User: The target is a Rop-like protein from Maribacter orientalis: MKENLMENSKTQKERVNKILLIGQNIELTLKSILNLKPDLINSQQYEMASELHIVELKIKEAQIKLKKYVKKNTADNNVYKT

The starting design is an 89-residue minibinder: DEEDIIRELFELSDEFKELIEELSKNNNSGNKKLIKFVGRILQLYIEVGEVVKEFVDDEDEIDDDILDIIEAVFHLFEYIPKFVKKKLQ

Structure prediction before any mutation:
């Protein structure tokens, strides 16, 4: 029989690590939006730029929720600064 | 529900594969930023799907905070196919 306490601790650490990976990809996505949005504005595609801005806001909402989760699950621990 | 989330992940995966194929057919230098953006969204989708799968495989309830992250990423998928289709037309 497997020890549930060790499995829960390992599973929680693996989940936090996967959430941090999502966080890194969120940062890259925000950079990609920053590169793409000026091109749309410069070509006067304002409707598409507005829709991309809505996507950006939704990504930032996900980022806030991700930071809350990481902070709650690593309280008083600076190991997950990235 | 978790079953609904898994079904949506499968449906979105097919839709994103079609978007990548359409972008590849229209591969000009002006589409590099769009292709990179779509690739980043697909990566988010894959990573979120892996987290959902872990909870389902372990028969664990998904934490409310994790559900909020999952829902936020799923809302992204709602806008991306529309956005890409407009750019391709």
């Amino acid at each position: 029989m497997k020890e549930n306490l060790m499995e829960n601790s390992k599973t929680q650490k693996e989940r936090v690590n996967k959430i941090l990976l999502i966080g890194q990809n969120i940062e890259l996505t925000l950079k990609s939006i920053l590169n793409l949005k000026p091109d749309l504005i410069n070509s006067q595609q304002y409707e598409m730029a507005s829709e991309l801005h809505i996507v950006e806001l939704k990504i930032k909402e996900a980022q806030i929720k991700l930071k809350k989760y990481v902070k709650k699950n690593t309280a008083d621990n600076n190991v997950y600064k990235t | 529900d978790e079953e609904d989330i898994i079904r949506e992940l499968f449906e979105l995966s097919d839709e994103f594969k079609e978007l990548i194929e359409e972008l590849s057919k229209n591969n000009n230098s002006g589409n590099k930023k769009l292709i990179k953006f779509v690739g980043r969204i697909l990566q988010l989708y894959i990573e979120v799907g892996e987290v959902v799968k872990e909870f389902v495989d372990d028969e664990d309830e998904i934490d409310d905070d994790i559900l909020d992250i999952i829902e936020a990423v799923f809302h992204l998928f709602e806008y991306i196919p529309k956005f890409v289709k407009k750019k391709l037309q």

Where do they meet?

Model: The binder's second and third helices lie along a helical face of the target. Hydrophobic target residues such as I22, I26, L36, L52 and I59 line it, bordered by charged ones such as R15, D39, E51 and K72. Every structure and binding effect here is a computed estimate, not a measurement.

User: Binder K36 grazes target S32, and binder V51 rests against target K18 and I19. How does K36R+V51I look for binding?

Model: Unremarkable, with predicted binding unchanged. R36 still only grazes S32, while I51 also reaches target I22. Both changes preserve the chemistry, which may be why they matter little. The starting design stays.

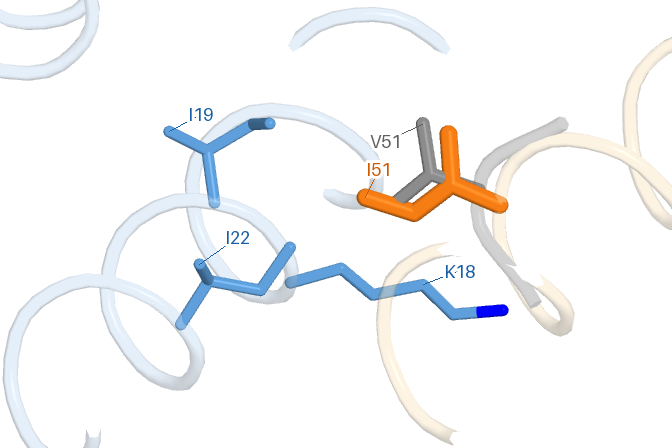
V51I beside target K18, I19 and I22, with the old side chain gray, the new one orange and target residues blue. In every panel, a dashed line is a polar contact in that particular model; the discussion ignores those that don't recur across predictions.

User: Binder D65 touches target Y69 and pairs with K72, while binder F83 sits against target L40, M48 and L52. Does D65N+F83Y damage the interface?

Model: No, binding likely holds, though neither change is kept. N65 touches target K65 instead, and Y83 loses L52. Binder D63 takes over the salt bridge to K72, perhaps compensating.

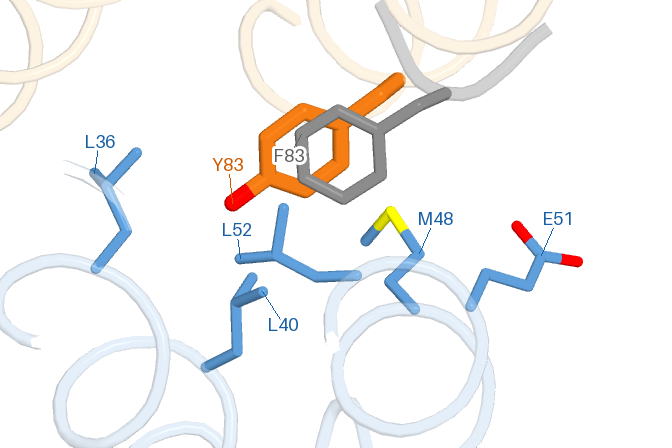
F83Y with target L40, M48 and L52.

User: Binder F37 nestles among target T29, S32, I33, L36 and L52, and binder V48 brushes target I22. Does F37Q+V48M impair binding?

Model: Yes, predicted binding is severely impaired. Q37 only skims target S32 and N35, while M48 meets I22 and N25. Taking an aromatic ring out of a largely hydrophobic pocket is the likely cost, though M48 may contribute.

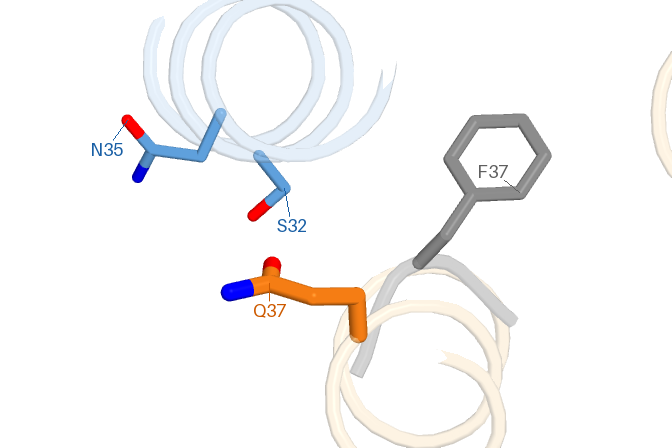
F37Q near target S32 and N35, with the old binder laid onto the new pose.

User: Binder R40 lies across target L28 and T29, and binder K87 against target M48. Does R40E+K87I give the target a stronger partner than the best design so far?

Model: No, an equivalent one by prediction, so it is set aside. E40 keeps both contacts and hydrogen-bonds to target S32, and I87 still meets M48. Neither old residue had a salt bridge to the target, so their charges seem dispensable.

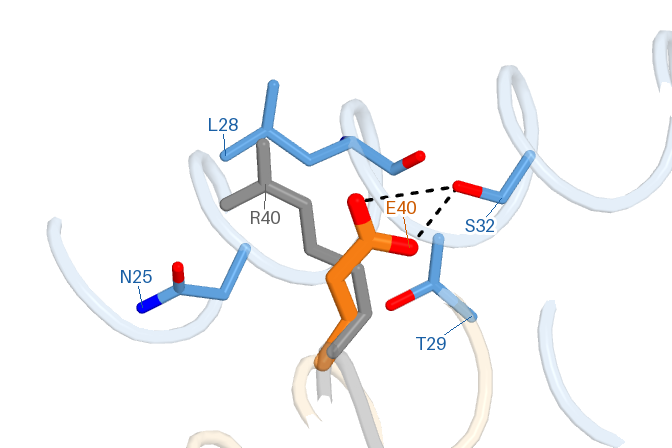
R40E with target L28, T29 and S32.

User: Binder R40 again starts against target L28 and T29, and binder loop residue D60 forms a salt bridge with target R15. Tell me if R40E+D60F compromises binding.

Model: Yes, modelled binding is compromised. E40 touches L28 and hydrogen-bonds to target S32. F60 leans on R15 but cannot pair with its charge, and binder D58 loses its bridge to R15 too. Since R40E was tolerated alongside K87I, suspicion falls on D60F.

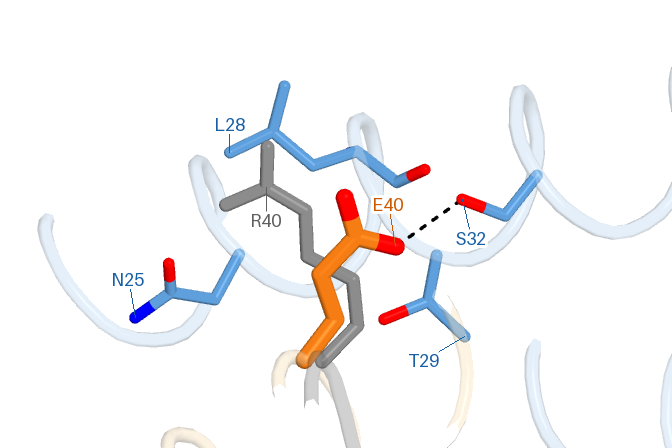
R40E beside target L28, T29 and S32.

User: Binder D58 also pairs with target R15. Does the D58E variant gain or lose affinity?

Model: Neither; predicted affinity is unchanged, and D58 stays. The longer E58 makes only glancing contact with R15. That bridge appears expendable, perhaps because binder D60 remains.

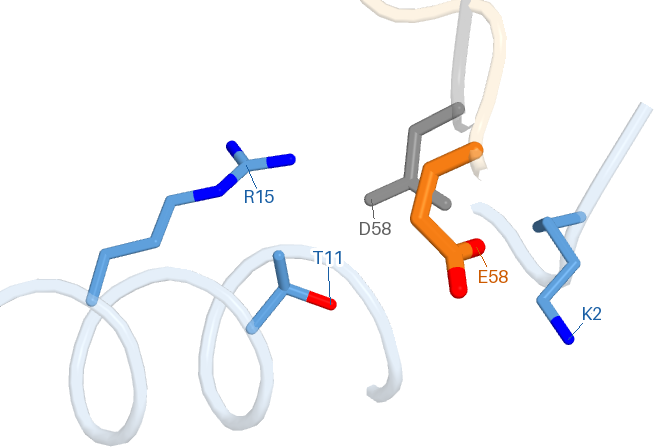
D58E near target T11 and R15.

User: Binder E47 lies against target L21 and I22. How does E47S look for binding?

Model: Promising: predicted binding improves, making this the best design so far. S47 keeps both contacts and hydrogen-bonds to target N25, as does the backbone of binder Q43. A small neutral hydroxyl probably suits these hydrophobic neighbours better than an unpaired charge.

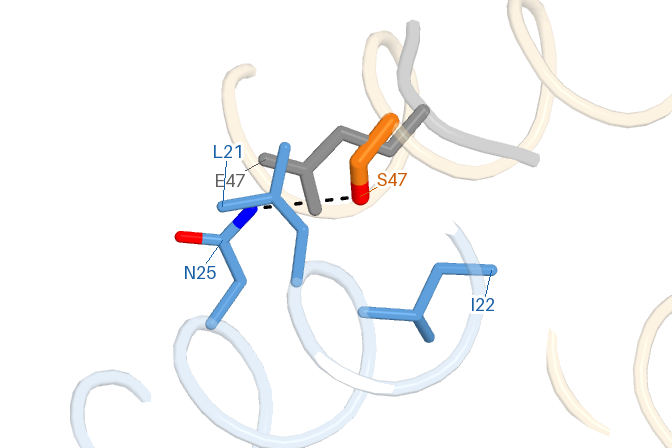
E47S with target L21, I22 and N25.

User: Binder K33 hydrogen-bonds to the backbone of target N35, touches L36 and pairs with D39. Binder V48 now rests on target I22. Would K33I+V48Q damage the interface?

Model: Yes, binding likely suffers badly. I33 retains only L36, and Q48 hardly reaches I22. Isoleucine cannot supply lysine's hydrogen bond or salt bridge, and glutamine is a polar substitute for valine, so either change could be responsible.

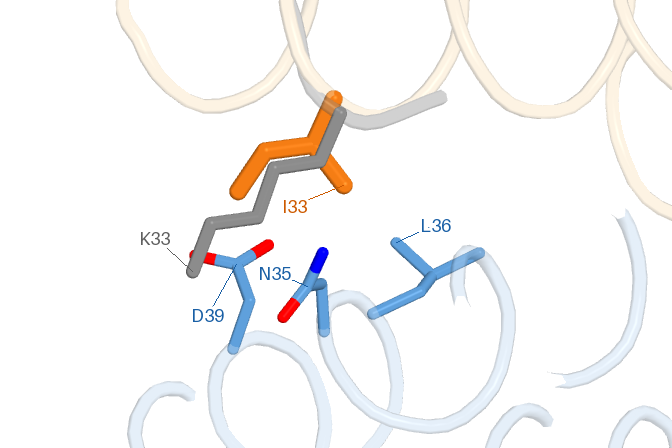
K33I with target N35, L36 and D39.

User: Binder D58 bridges to target R15, and binder I66 touches target Y69. Does D58E+I66S impair binding?

Model: No; modelled binding is left intact, and the pair is not adopted. E58 brushes target T11, and S66 skims target I19 and Y69. A large hydrophobic side chain seems optional at binder position 66.

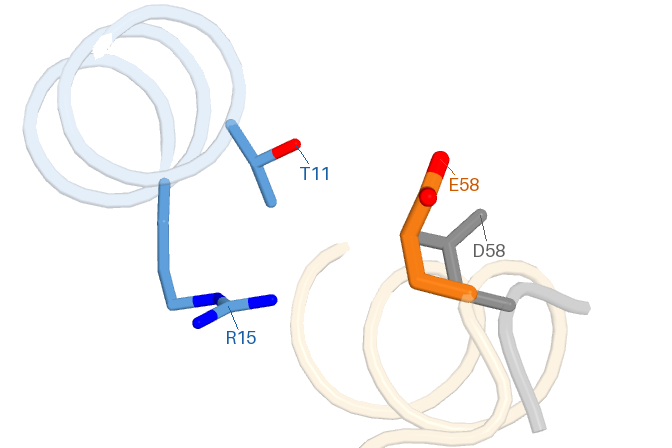
D58E beside target T11 and R15.

User: Binder F55 leans on target R15, and binder A72 on target A62. Does F55V+A72P make a stronger partner?

Model: No, a comparable one is predicted, so nothing is carried forward. V55 scarcely meets R15, though binder E54 now pairs with it, and P72 touches target E61 and A62. Proline usually strains a helix, and the contacts don't explain its tolerance here.

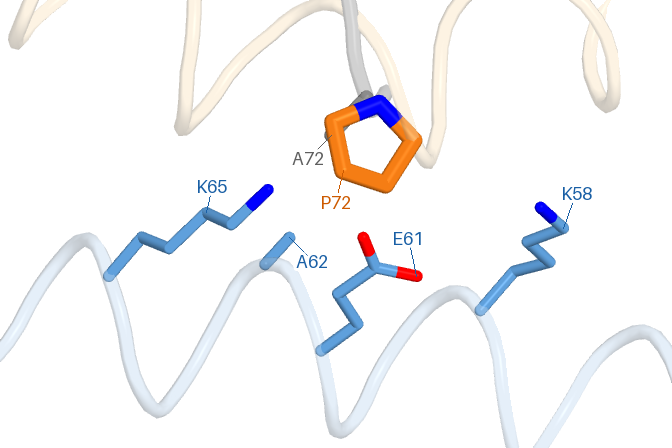
A72P with target E61 and A62.

User: Binder L34 just reaches target L36, and binder L44 lies against target I22, N25 and I26. Tell me if L34Y+L44I compromises binding.

Model: It doesn't; it strengthens predicted binding, and both changes join E47S in the best design so far. Y34 settles against L36, while I44 trades I22 for target T29. The larger ring and differently branched chain may fit the surface more closely, but their contributions can't be separated.

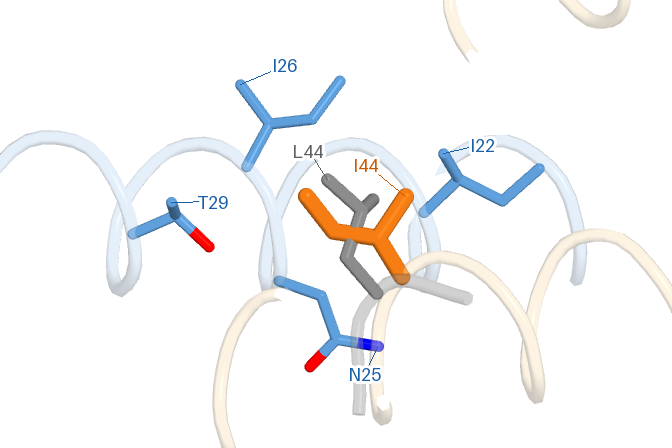
L44I among target I22, N25, I26 and T29.

User: Binder F37 fills its pocket by target I33, L36 and L52, with a backbone hydrogen bond to S32. Binder D58 pairs with target R15. Does F37K+D58Q gain or lose affinity?

Model: It loses a great deal of predicted affinity, and the binder shifts position. K37 turns to target N35, L36 and D39, taking over contacts from binder K33, while Q58 hydrogen-bonds to target K18. As with F37Q, the vacated pocket is the likeliest cause, especially since D58E gave up the R15 bridge harmlessly.

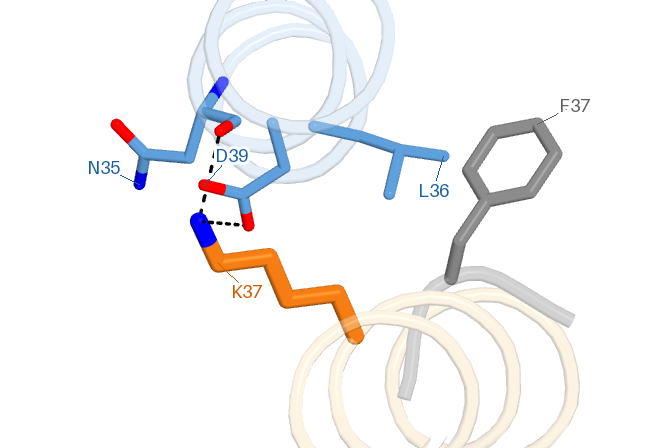
F37K near target N35, L36 and D39, with the old binder laid onto the new pose.

User: Binder I66 now touches target I19 and Y69, and binder L76 meets target K58 and I59. How does I66L+L76A look?

Model: Favorable: computed binding improves, and this becomes the best design so far. L66 keeps Y69, A76 keeps K58 and I59, and binder D63 gains a hydrogen bond to Y69. Alanine may let the helix seat more comfortably, though neither change was tried alone.

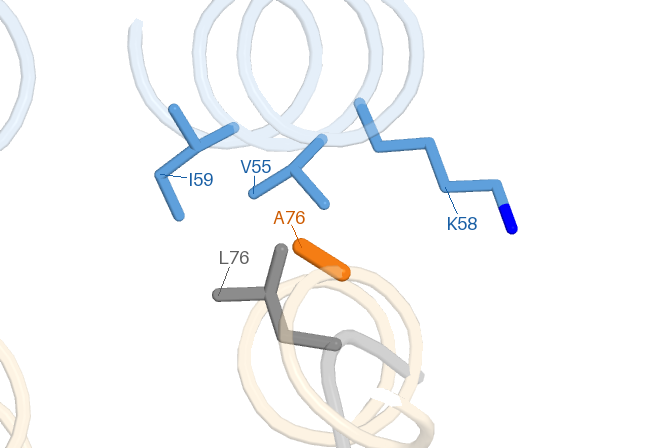
L76A with target V55, K58 and I59.

User: Binder F55 rests on target R15, and binder I69 against target K65, L66 and Y69. Does F55W+I69G damage the interface?

Model: Yes, binding likely suffers. W55 still meets R15, but G69 only skims target A62, K65 and L66. Glycine removes a hydrophobic side chain and tends to loosen helices, making it the more plausible cause.

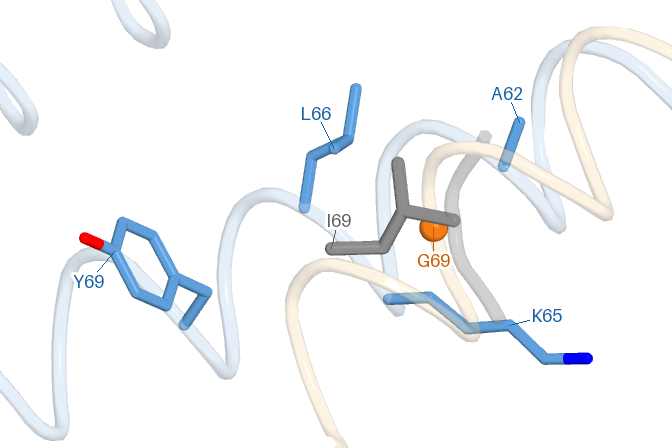
I69G with target A62, K65, L66 and Y69.

User: Binder K36 grazes target S32, and binder V73 lightly touches target I59 and A62. Does K36S+V73Y impair binding?

Model: Yes, predicted binding is greatly impaired. S36 still grazes S32. Y73 presses against target I26, I59 and A62 and hydrogen-bonds to the backbone of A62 and Q63, yet binder F37 and Q43 lose their backbone hydrogen bonds to the target. The bulky ring may wedge the proteins apart.

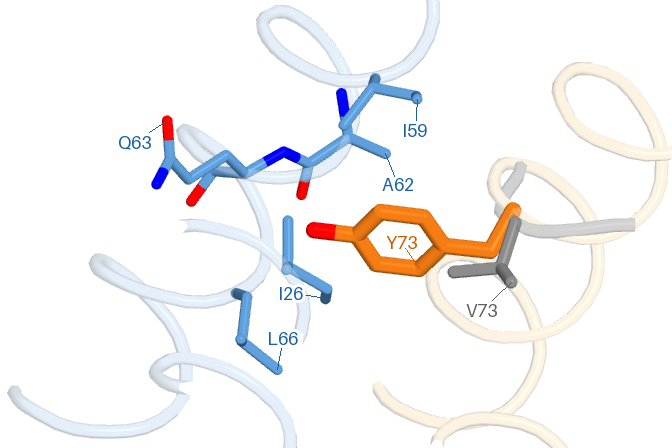
V73Y among target I26, I59, A62 and Q63.

User: Binder D63 hydrogen-bonds to target Y69, which binder L66 also touches. Does D63L+L66Y give the target a stronger partner?

Model: No, a much weaker one is predicted. L63 finds no lasting contact, and Y66 turns to target I19, so both let go of Y69. Serine was tolerated at position 66, which suggests that tyrosine's bulk or the loss of the loop's aspartate is the trouble.

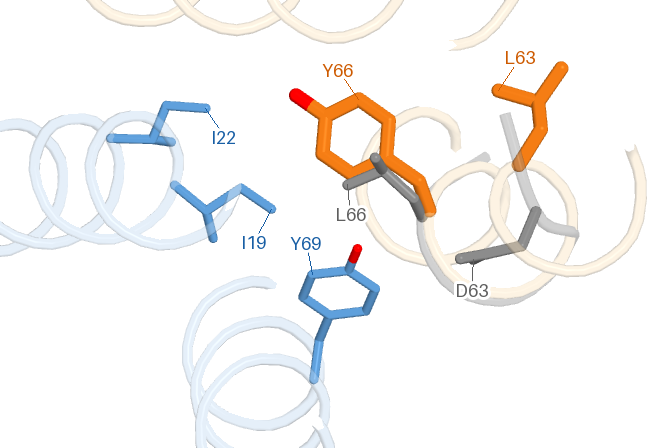
L66Y and D63L with target I19, I22 and Y69.

User: Binder D58 pairs with target R15, and binder K87 now only brushes target M48. Tell me if D58E+K87R compromises binding.

Model: No, binding is expected to stay intact, and the best design so far stands. E58 touches target T11, and R87 remains at the fringe of M48. Binder E54 picks up a bridge to R15, suggesting that nearby acids can substitute for each other.

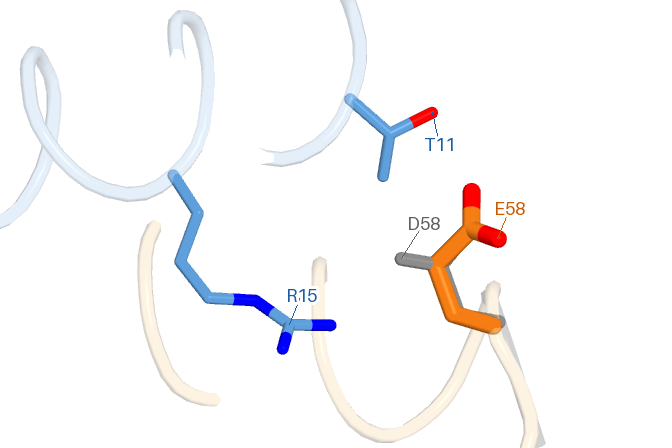
D58E with target T11 and R15.

User: Binder R40 lies across target L28 and T29. Does R40P gain or lose affinity?

Model: It loses predicted affinity. P40 touches target N25 and L28, and binder K33, F37 and Q43 all lose hydrogen bonds to the target. Since glutamate was tolerated here, proline probably distorts the helix that holds them.

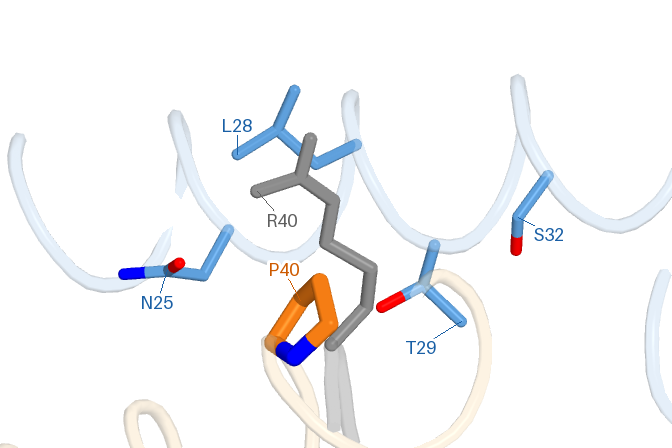
R40P with target N25, L28, T29 and S32.

User: Which design is best overall?

Model: The one carrying L34Y+L44I+E47S+I66L+L76A. Its interface is modelled with confidence, and it is predicted to bind far better than the start: DEEDIIRELFELSDEFKELIEELSKNNNSGNKKYIKFVGRILQIYISVGEVVKEFVDDEDEIDDDLLDIIEAVFHAFEYIPKFVKKKLQ

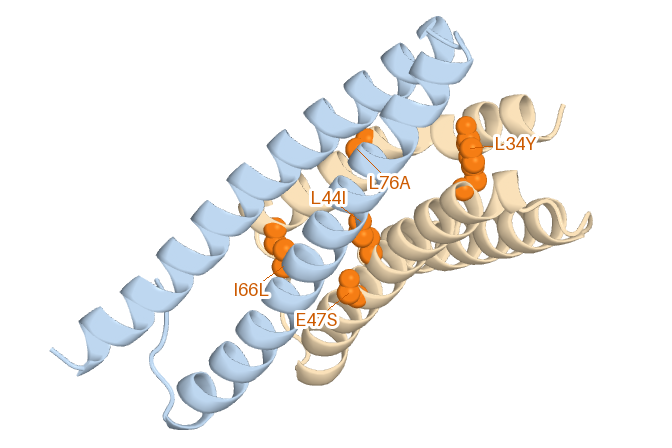
The whole final complex, with the target pale blue, the binder pale orange and side chains that differ from the start as orange spheres.

User: What does this target want from a binder?

Model: The predictions favor a hydrophobic centre with charged partners at its ends, though most of the evidence comes from paired changes. On the binder's second helix, they favor aromatic F37 in the pocket by target I33, L36 and L52, with K33 reaching target N35 and D39. Small, polar S47 beside target N25 is the one gain traced to a single change. Y34 and I44 help as a pair, and valine is worth keeping at 48.

On the third helix, they favor hydrophobic I69 against target L66 and Y69, compact V73 facing target I59 and A62, and L66 together with A76. In the loop, they favor acidic D60 near target R15 and D63 near target Y69. Binder positions 51, 58, 65, 83 and 87 appear to tolerate the substitutions tried.

They disfavor polar or charged residues at binder position 37 and proline at 40, and probably glycine at 69 and bulky rings at 66 or 73. Extra contacts at one position seem of little use if they disturb the fit elsewhere.